Interviewer: The target is bacterial ribosomal protein S23, or possibly one domain of it. Its site is mostly helical, with some loop residues, and the binder is an 82-residue minibinder.

Target sequence: MELVKQIYKLTENFPSSEAYGLSSQMRRAAVSMPSNIAEGSRRSSKKDFRNFLFNAFGSGAELETQVELVRSLSFGEKLNYQKVDNLLSEVMKMLNTMIFKSNL

Starting binder: MSDDDDLTDAEFRLMKALAKYLAASFGGDLDGIDPEAVSALRLFLENIGSISDAEIDAIIRRFEDDPERAVREFRRRYRRRQ

A model of the two together, with the target as the first chain:
Amino acid sequence: MELVKQIYKLTENFPSSEAYGLSSQMRRAAVSMPSNIAEGSRRSSKKDFRNFLFNAFGSGAELETQVELVRSLSFGEKLNYQKVDNLLSEVMKMLNTMIFKSNL
Amino acid sequence: MSDDDDLTDAEFRLMKALAKYLAASFGGDLDGIDPEAVSALRLFLENIGSISDAEIDAIIRRFEDDPERAVREFRRRYRRRQ
């Protein structure tokens, strides 16, 4: 699974007018997810672990919203979302399960 | 005590090990981790309370030794019921 690479590939197809806006925001959200998950995995407290996973989940939700926005724009109608949709959906389900289990 | 909501120490160690490998999957660092593999790991995690601490430690060691093989074994064992 290579969600970050797939977001970079998707955003390479954006018009140049989007290079500093939406594409940059989507790439930042995508990179933030593994950074927070990895940082959480190094924490010794369950509370810290959960907080980092919440941060990653928030970045994932932001990215989901941004993908829906792209899908609604004229240039987005012809882009290929299949890999991003699959990867992001499964990562978000996994994060939700890990967050829920860390509270039990 | 009312603190029994929390993961056991062994379960927490396993959760962190899975989080580490999930994070590594974002950059394509681990071959063979795909949406189906993540789904199998999620189903395993949903059943974590049914495994012993010794089994948890063995699973963590397998992920440390050969994560691609460990994921393939989970995919076979924890196929989604249809």
């Amino acid at each position: 699974m290579e969600l970050v690479k797939q977001i970079y590939k998707l955003t390479e197809n954006f018009p140049s007018s989007e290079a500093y806006g939406l594409s940059s925001q989507m790439r930042r959200a995508a990179v933030s997810m593994p950074s927070n998950i990895a940082e959480g995995s190094r924490r010794s407290s369950k509370k810290d672990f959960r907080n980092f996973l919440f941060n990653a989940f928030g970045s994932g939700a932001e990215l989901e919203t941004q993908v829906e926005l792209v899908r609604s724009l004229s240039f987005g109608e012809k882009l290929n979302y299949q890999k991003v949709d699959n990867l992001l959906s499964e990562v978000m389900k996994m994060l939700n399960t890990m967050i829920f289990k860390s509270n039990l | 005590m009312s603190d029994d909501d929390d993961l056991t120490d062994a379960e927490f160690r396993l959760m962190k090990a899975l989080a580490k490998y999930l994070a590594a999957s974002f950059g394509g660092d681990l071959d063979g981790i795909d949406p189906e593999a993540v789904s199998a790991l999620r189903l395993f995690l949903e059943n974590i309370g049914s495994i012993s601490d010794a089994e948890i430690d063995a699973i963590i060691r397998r992920f440390e030794d050969d994560p691609e093989r460990a994921v393939r074994e989970f995919r076979r064992r924890y196929r989604r019921r249809q």

How do they fit together?

Designer: All the structures and binding changes here are computed, with none measured. In the binder's first helix, F12, M15, K16 and A19 gather around target F49, while binder F26 sits in a hydrophobic patch that includes target L3, V4, P34 and V91. The second helix lies along target E90, M94 and M98. This design begins as the current lead.

Interviewer: What does F12L/F26Y do in the binder's first helix?

Designer: It is predicted to weaken binding greatly. The smaller leucine keeps target K46 and F49 but loses S44 and S45. Tyrosine gives up target V4, M33, P34 and I37, perhaps because its hydroxyl suits that greasy patch poorly.

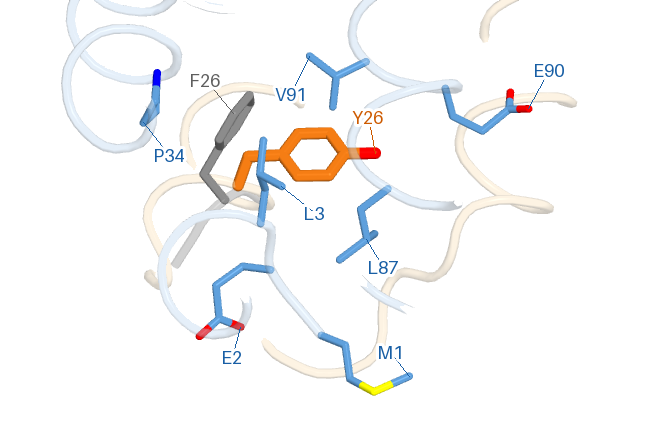
F26Y, with the old side chain gray, the new one orange, and target residues including L3, L87 and V91 blue. Throughout, dashed lines are the polar contacts of just the one model drawn; a bond that most other predictions lack is treated as absent in the text.

Interviewer: And T8S/M15Q/V71H?

Designer: That comes out far behind in the prediction. Binder positions 8 and 71 have no stable contact before or after. Glutamine at 15 still meets target F49 and M98 but loses K101, and placing a polar amide against those nonpolar groups may be costly.

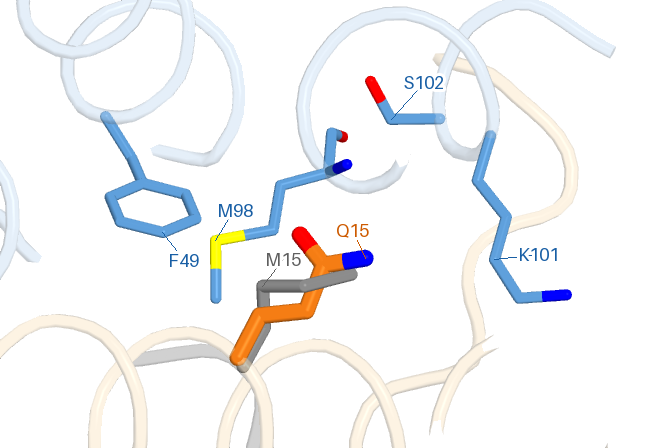
M15Q beside target F49, M98 and K101.

Interviewer: How does F12L/G27R/R42E fare?

Designer: It is predicted to be very damaging. No reliable bound arrangement emerges, so the new contacts are unknown. The mutations remove a ring from target F49, put arginine near target K5 and reverse the charge that pairs with target E90, any of which could contribute.

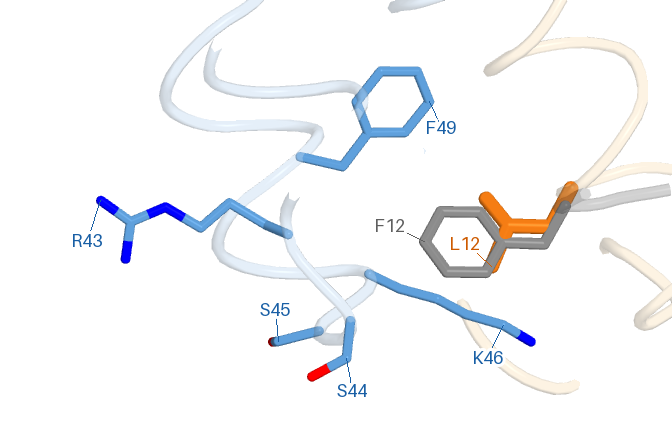
F12L near target S44, S45, K46 and F49.

Interviewer: What about A19M/A23V/F26Y, all in the first helix?

Designer: The modelled interaction gets much weaker, and the binder cannot be placed with confidence. In the current lead, the two alanines face target F49 and the P34, I37 and A38 surface. Enlarging three interface side chains together might crowd the helix away.

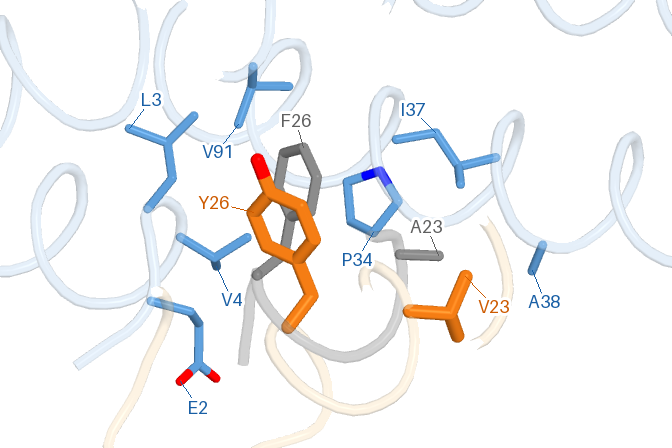
F26Y and A23V near target L3, P34, I37 and A38.

Interviewer: What happens with F26M/G27L/I33L?

Designer: This is predicted to strengthen binding, and all three mutations carry forward in the current lead. Methionine keeps target M33, P34 and V91, while its backbone hydrogen bonds extend from target V4 to M1 and L3. Leucine at 27 supplies a side chain where glycine has none, reaching target V4 and P34, and binder L33 rests against target M1. A flexible methionine and added hydrophobic cover plausibly work together.

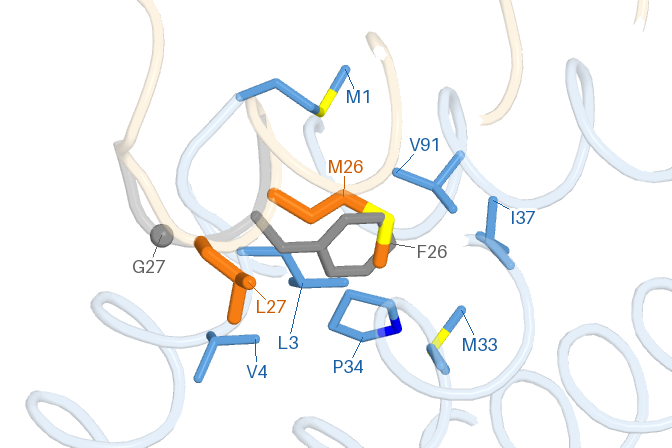
F26M and G27L among target M1, L3, V4 and P34.

Interviewer: Where does M15W/E46D land?

Designer: Far behind the current lead in the prediction. Tryptophan touches the same target residues as methionine, though its bulk may fit less comfortably. The shorter aspartate at 46 loses a hydrogen bond with target K101, and binder S39 loses its own with target E90.

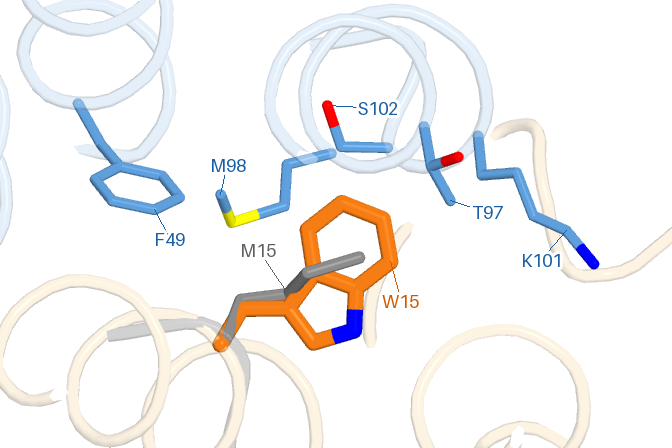
M15W beside target F49, M98 and K101.

Interviewer: And V38D/E46A, in the second helix?

Designer: Predicted binding weakens. Aspartate keeps target M1 and M94 but parts from E90, possibly through repulsion between the acids. Alanine at 46 drops the hydrogen bond to target K101. Binder R42 regains its salt bridge with target E90, apparently too little to compensate.

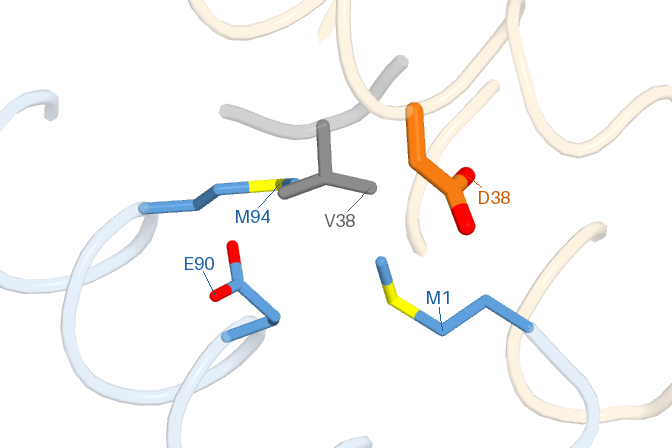
V38D near target M1, E90 and M94.

Interviewer: What comes of A19I/R42E?

Designer: The modelled interaction is much weaker. Isoleucine adds target I37 and L53 to alanine's contacts, but glutamate loses arginine's packing against target K93, M94 and T97. Although arginine is near a like charge on target K93, its long side chain may be useful there. Crowding at binder position 19 is also possible.

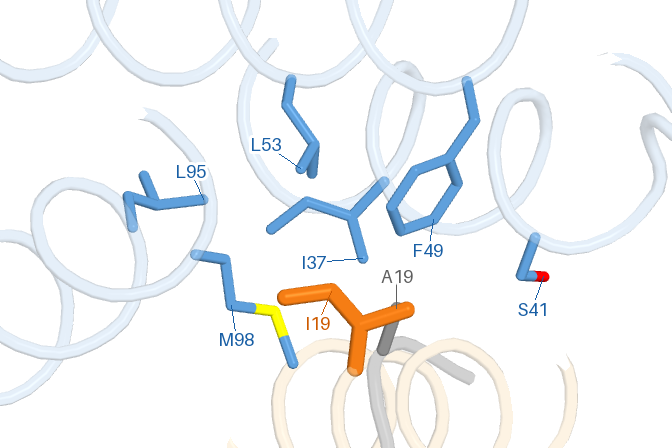
A19I among target I37, F49, L53 and M98.

Interviewer: How about L27Y/V38E?

Designer: That pair is predicted to be highly damaging. Tyrosine retains target V4 and P34 and adds a hydrogen bond to S35. Glutamate, however, loses target M1 and puts a negative charge beside target E90, making it the likelier culprit.

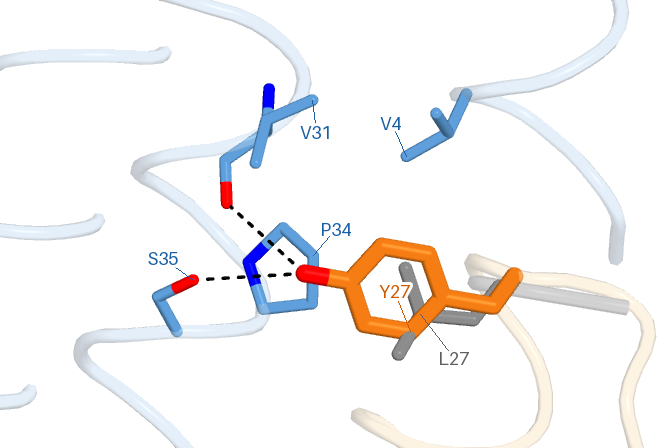
L27Y beside target V4, P34 and S35.

Interviewer: What does K20A/M26F do?

Designer: It comes out behind in the prediction. Binder position 20 only grazes target S41 either way. Phenylalanine packs broadly but lacks methionine's backbone hydrogen bonds to target M1 and L3, suggesting that the rigid ring suits the target's N-terminus less well.

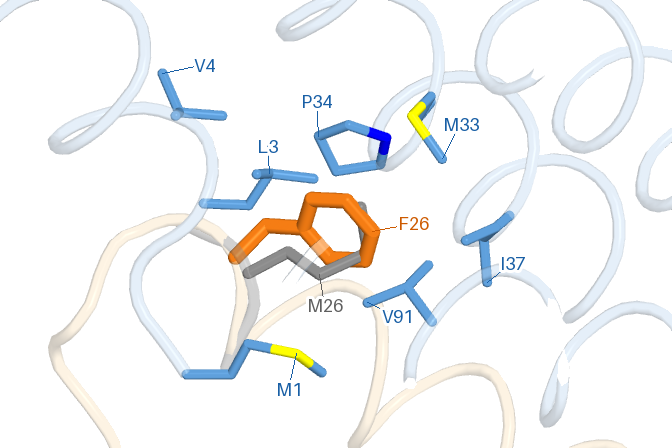
M26F among target M1, L3, V4 and I37.

Interviewer: And F12Y/L33Y/V38M?

Designer: Binding is predicted to weaken. Tyrosine at 12 trades packing against target S44 and S45 for hydrogen bonds to the backbone of S45 and K46. Tyrosine at 33 reaches target L87 but loses its backbone bond with M1, and methionine at 38 leaves target E90 and M94. The gains seem not to repay the losses.

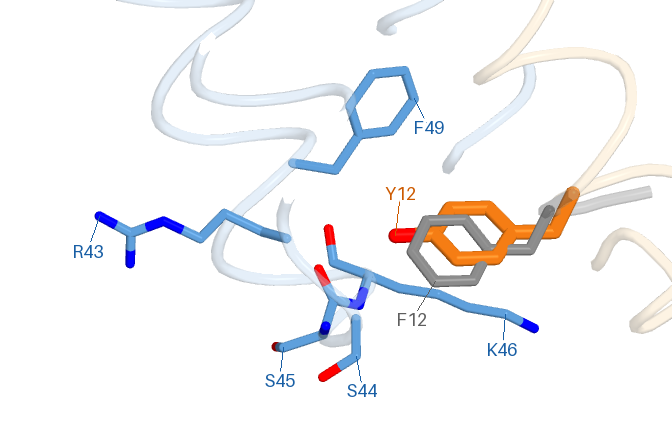
F12Y beside target S45, K46 and F49.

Interviewer: What is the result for L7E/F12L/N47F?

Designer: A large predicted weakening, with the binder shifting position. Glutamate in the binder's opening loop loses target K46 and S102, and leucine at 12 again misses target S44 and S45. Binder position 47 stays out of contact. This end of the interface probably loses its anchoring.

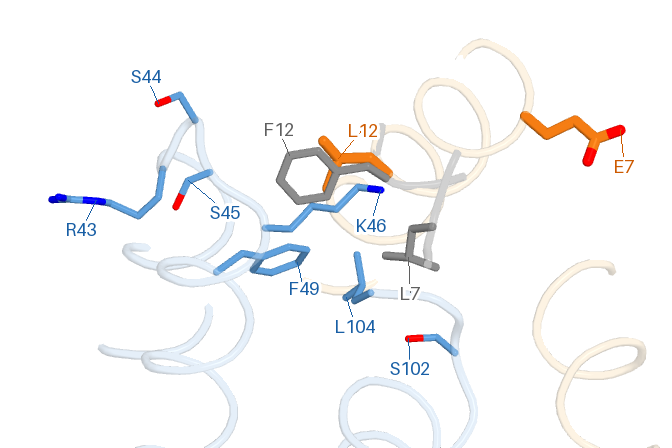
F12L and L7E near target S44, K46, F49 and S102.

Interviewer: How does D6M/M26Y/N47Q compare?

Designer: It falls far behind in the prediction. Tyrosine still touches the hydrophobic patch but forfeits the backbone bonds to target M1, L3 and V4, and binder A23 and L27 lose some packing, which suggests a poor local fit. Methionine at 6 only brushes the target's C-terminal end, and glutamine at 47 makes no lasting contact.

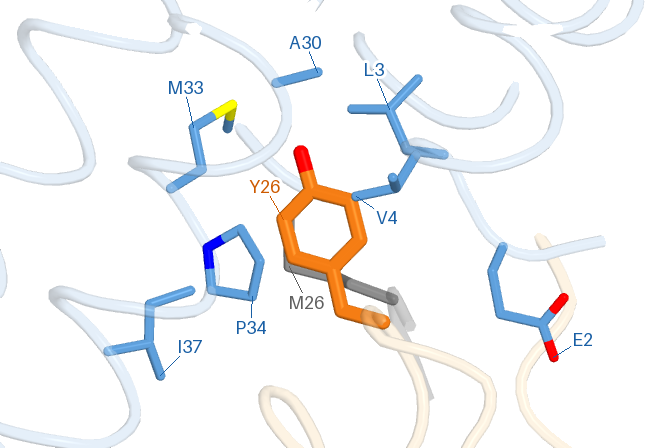
M26Y among target L3, V4, P34 and I37.

Interviewer: What about M15Q/M26F/L43H?

Designer: The modelled interaction gets weaker. Glutamine again loses target K101, while phenylalanine occupies its patch without methionine's backbone hydrogen bonds. Binder position 43 has no steady partner on the target, so the other two mutations are likelier causes.

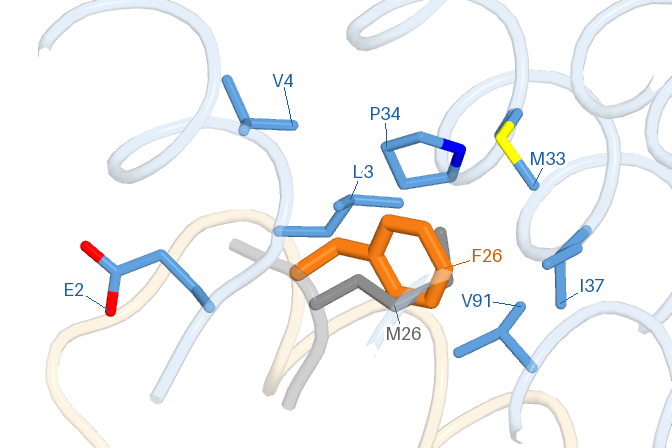
M26F near target L3, V4, M33 and V91.

Interviewer: And L7Y/L45N?

Designer: It is predicted to be severely damaging. Tyrosine reaches target F49, M98 and K101, and new salt bridges form, but the binder shifts and sheds contacts elsewhere. Asparagine keeps leucine's neighbours, target M94 and T97, though its polar amide is probably a poorer partner for methionine.

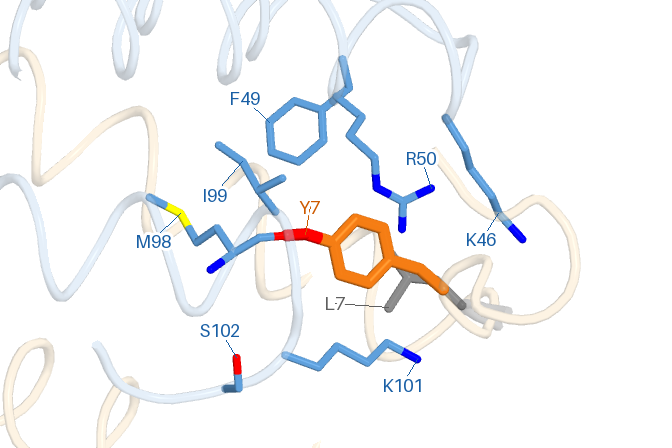
L7Y among target K46, F49, M98 and K101.

Interviewer: What happens with T8D/F12W/L22T?

Designer: Predicted binding drops sharply, with no trustworthy bound structure to explain it. Tryptophan may be too large for phenylalanine's place beside target F49, and threonine replaces a leucine that lies against target M94. Binder position 8 has only a glancing contact in the current lead.

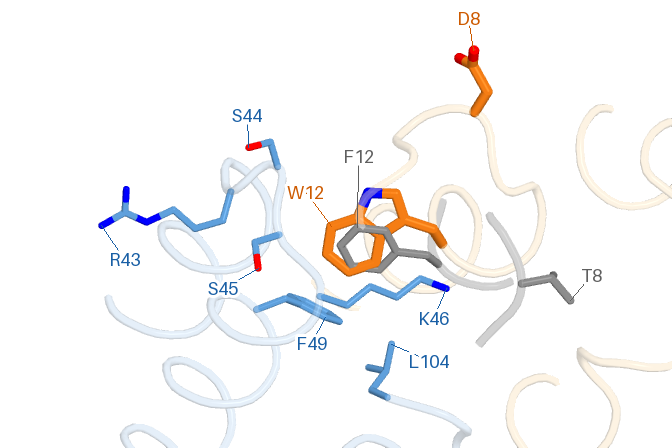
F12W and T8D near target S44, K46 and F49.

Interviewer: How does M26F/L27G/S39E turn out?

Designer: It comes out behind in the prediction. Restoring the starting residues at 26 and 27 removes backbone bonds to target L3 and V4, along with leucine's cover of V4 and P34. Glutamate at 39 also loses serine's hydrogen bond to target E90, so the cost may be shared.

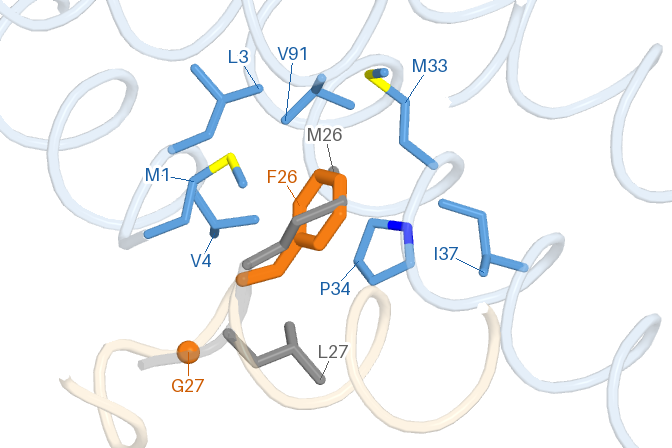
M26F and L27G beside target L3, V4 and P34.

Interviewer: What does K16Q/L45W give?

Designer: A weaker modelled interaction. Glutamine keeps target F49 and the bond to R43's backbone, adding another to S41's. Tryptophan holds target T97 but loses M94, which hints that its broad ring fits less well than leucine.

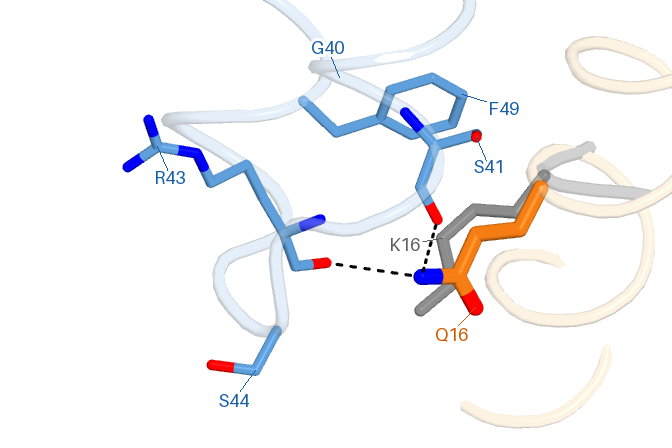
K16Q beside target S41, R43 and F49.

Interviewer: And S25A/V38I?

Designer: This variant is predicted to be advantageous and becomes the current lead. Alanine, like serine, only skims target M1 and E2. Isoleucine keeps valine's partners, target M1, E90 and M94, and its extra carbon may fill that space better. Elsewhere binder M26 gains target I37 but loses its bond with target M1, so the contacts do not fully explain the gain.

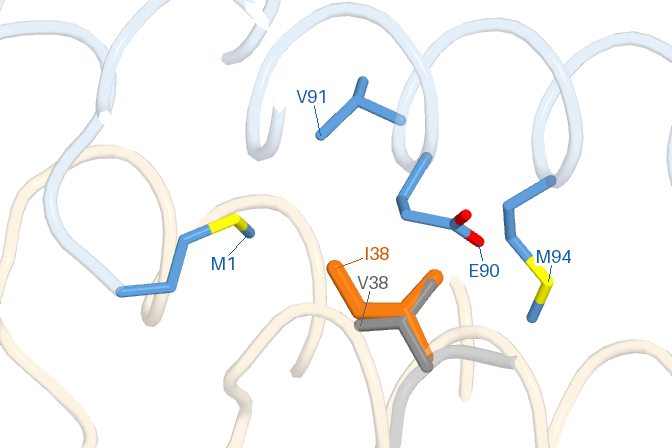
V38I among target M1, E90, V91 and M94.

Interviewer: Which design is best overall?

Designer: The one carrying S25A/F26M/G27L/I33L/V38I. It is predicted to bind much more strongly than the start, with a confidently modelled interface.

Final binder: MSDDDDLTDAEFRLMKALAKYLAAAMLGDLDGLDPEAISALRLFLENIGSISDAEIDAIIRRFEDDPERAVREFRRRYRRRQ

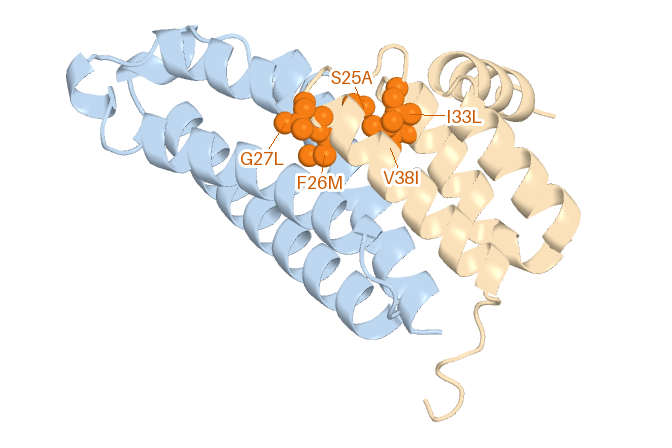
The final complex, with the target pale blue, the binder pale orange and side chains that differ from the start as orange spheres.

Interviewer: What does this target want from a binder?

Designer: Every variant combines mutations, so individual preferences are inferences. Around target F49, the predictions favor phenylalanine at binder position 12, methionine at 15 and a small alanine at 19, supported by binder L7 and K16. At the patch around target V4 and P34, they favor alanine at binder position 23, leucine at 27 and flexible methionine at 26, with its backbone bonded to the target's N-terminus. Along target M94, they favor isoleucine at binder position 38, arginine at 42 and leucine at 45, with binder E46 bonding to target K101.

They disfavor variants with acids at binder positions 38 or 42, near target E90, polar amides at 15 or 45, tyrosine at 26, or larger side chains at 12, 15, 19 and 45. Overall, the predictions favor nonpolar side chains sized to their spaces, with the backbone hydrogen bonds to target L3 and V4 intact.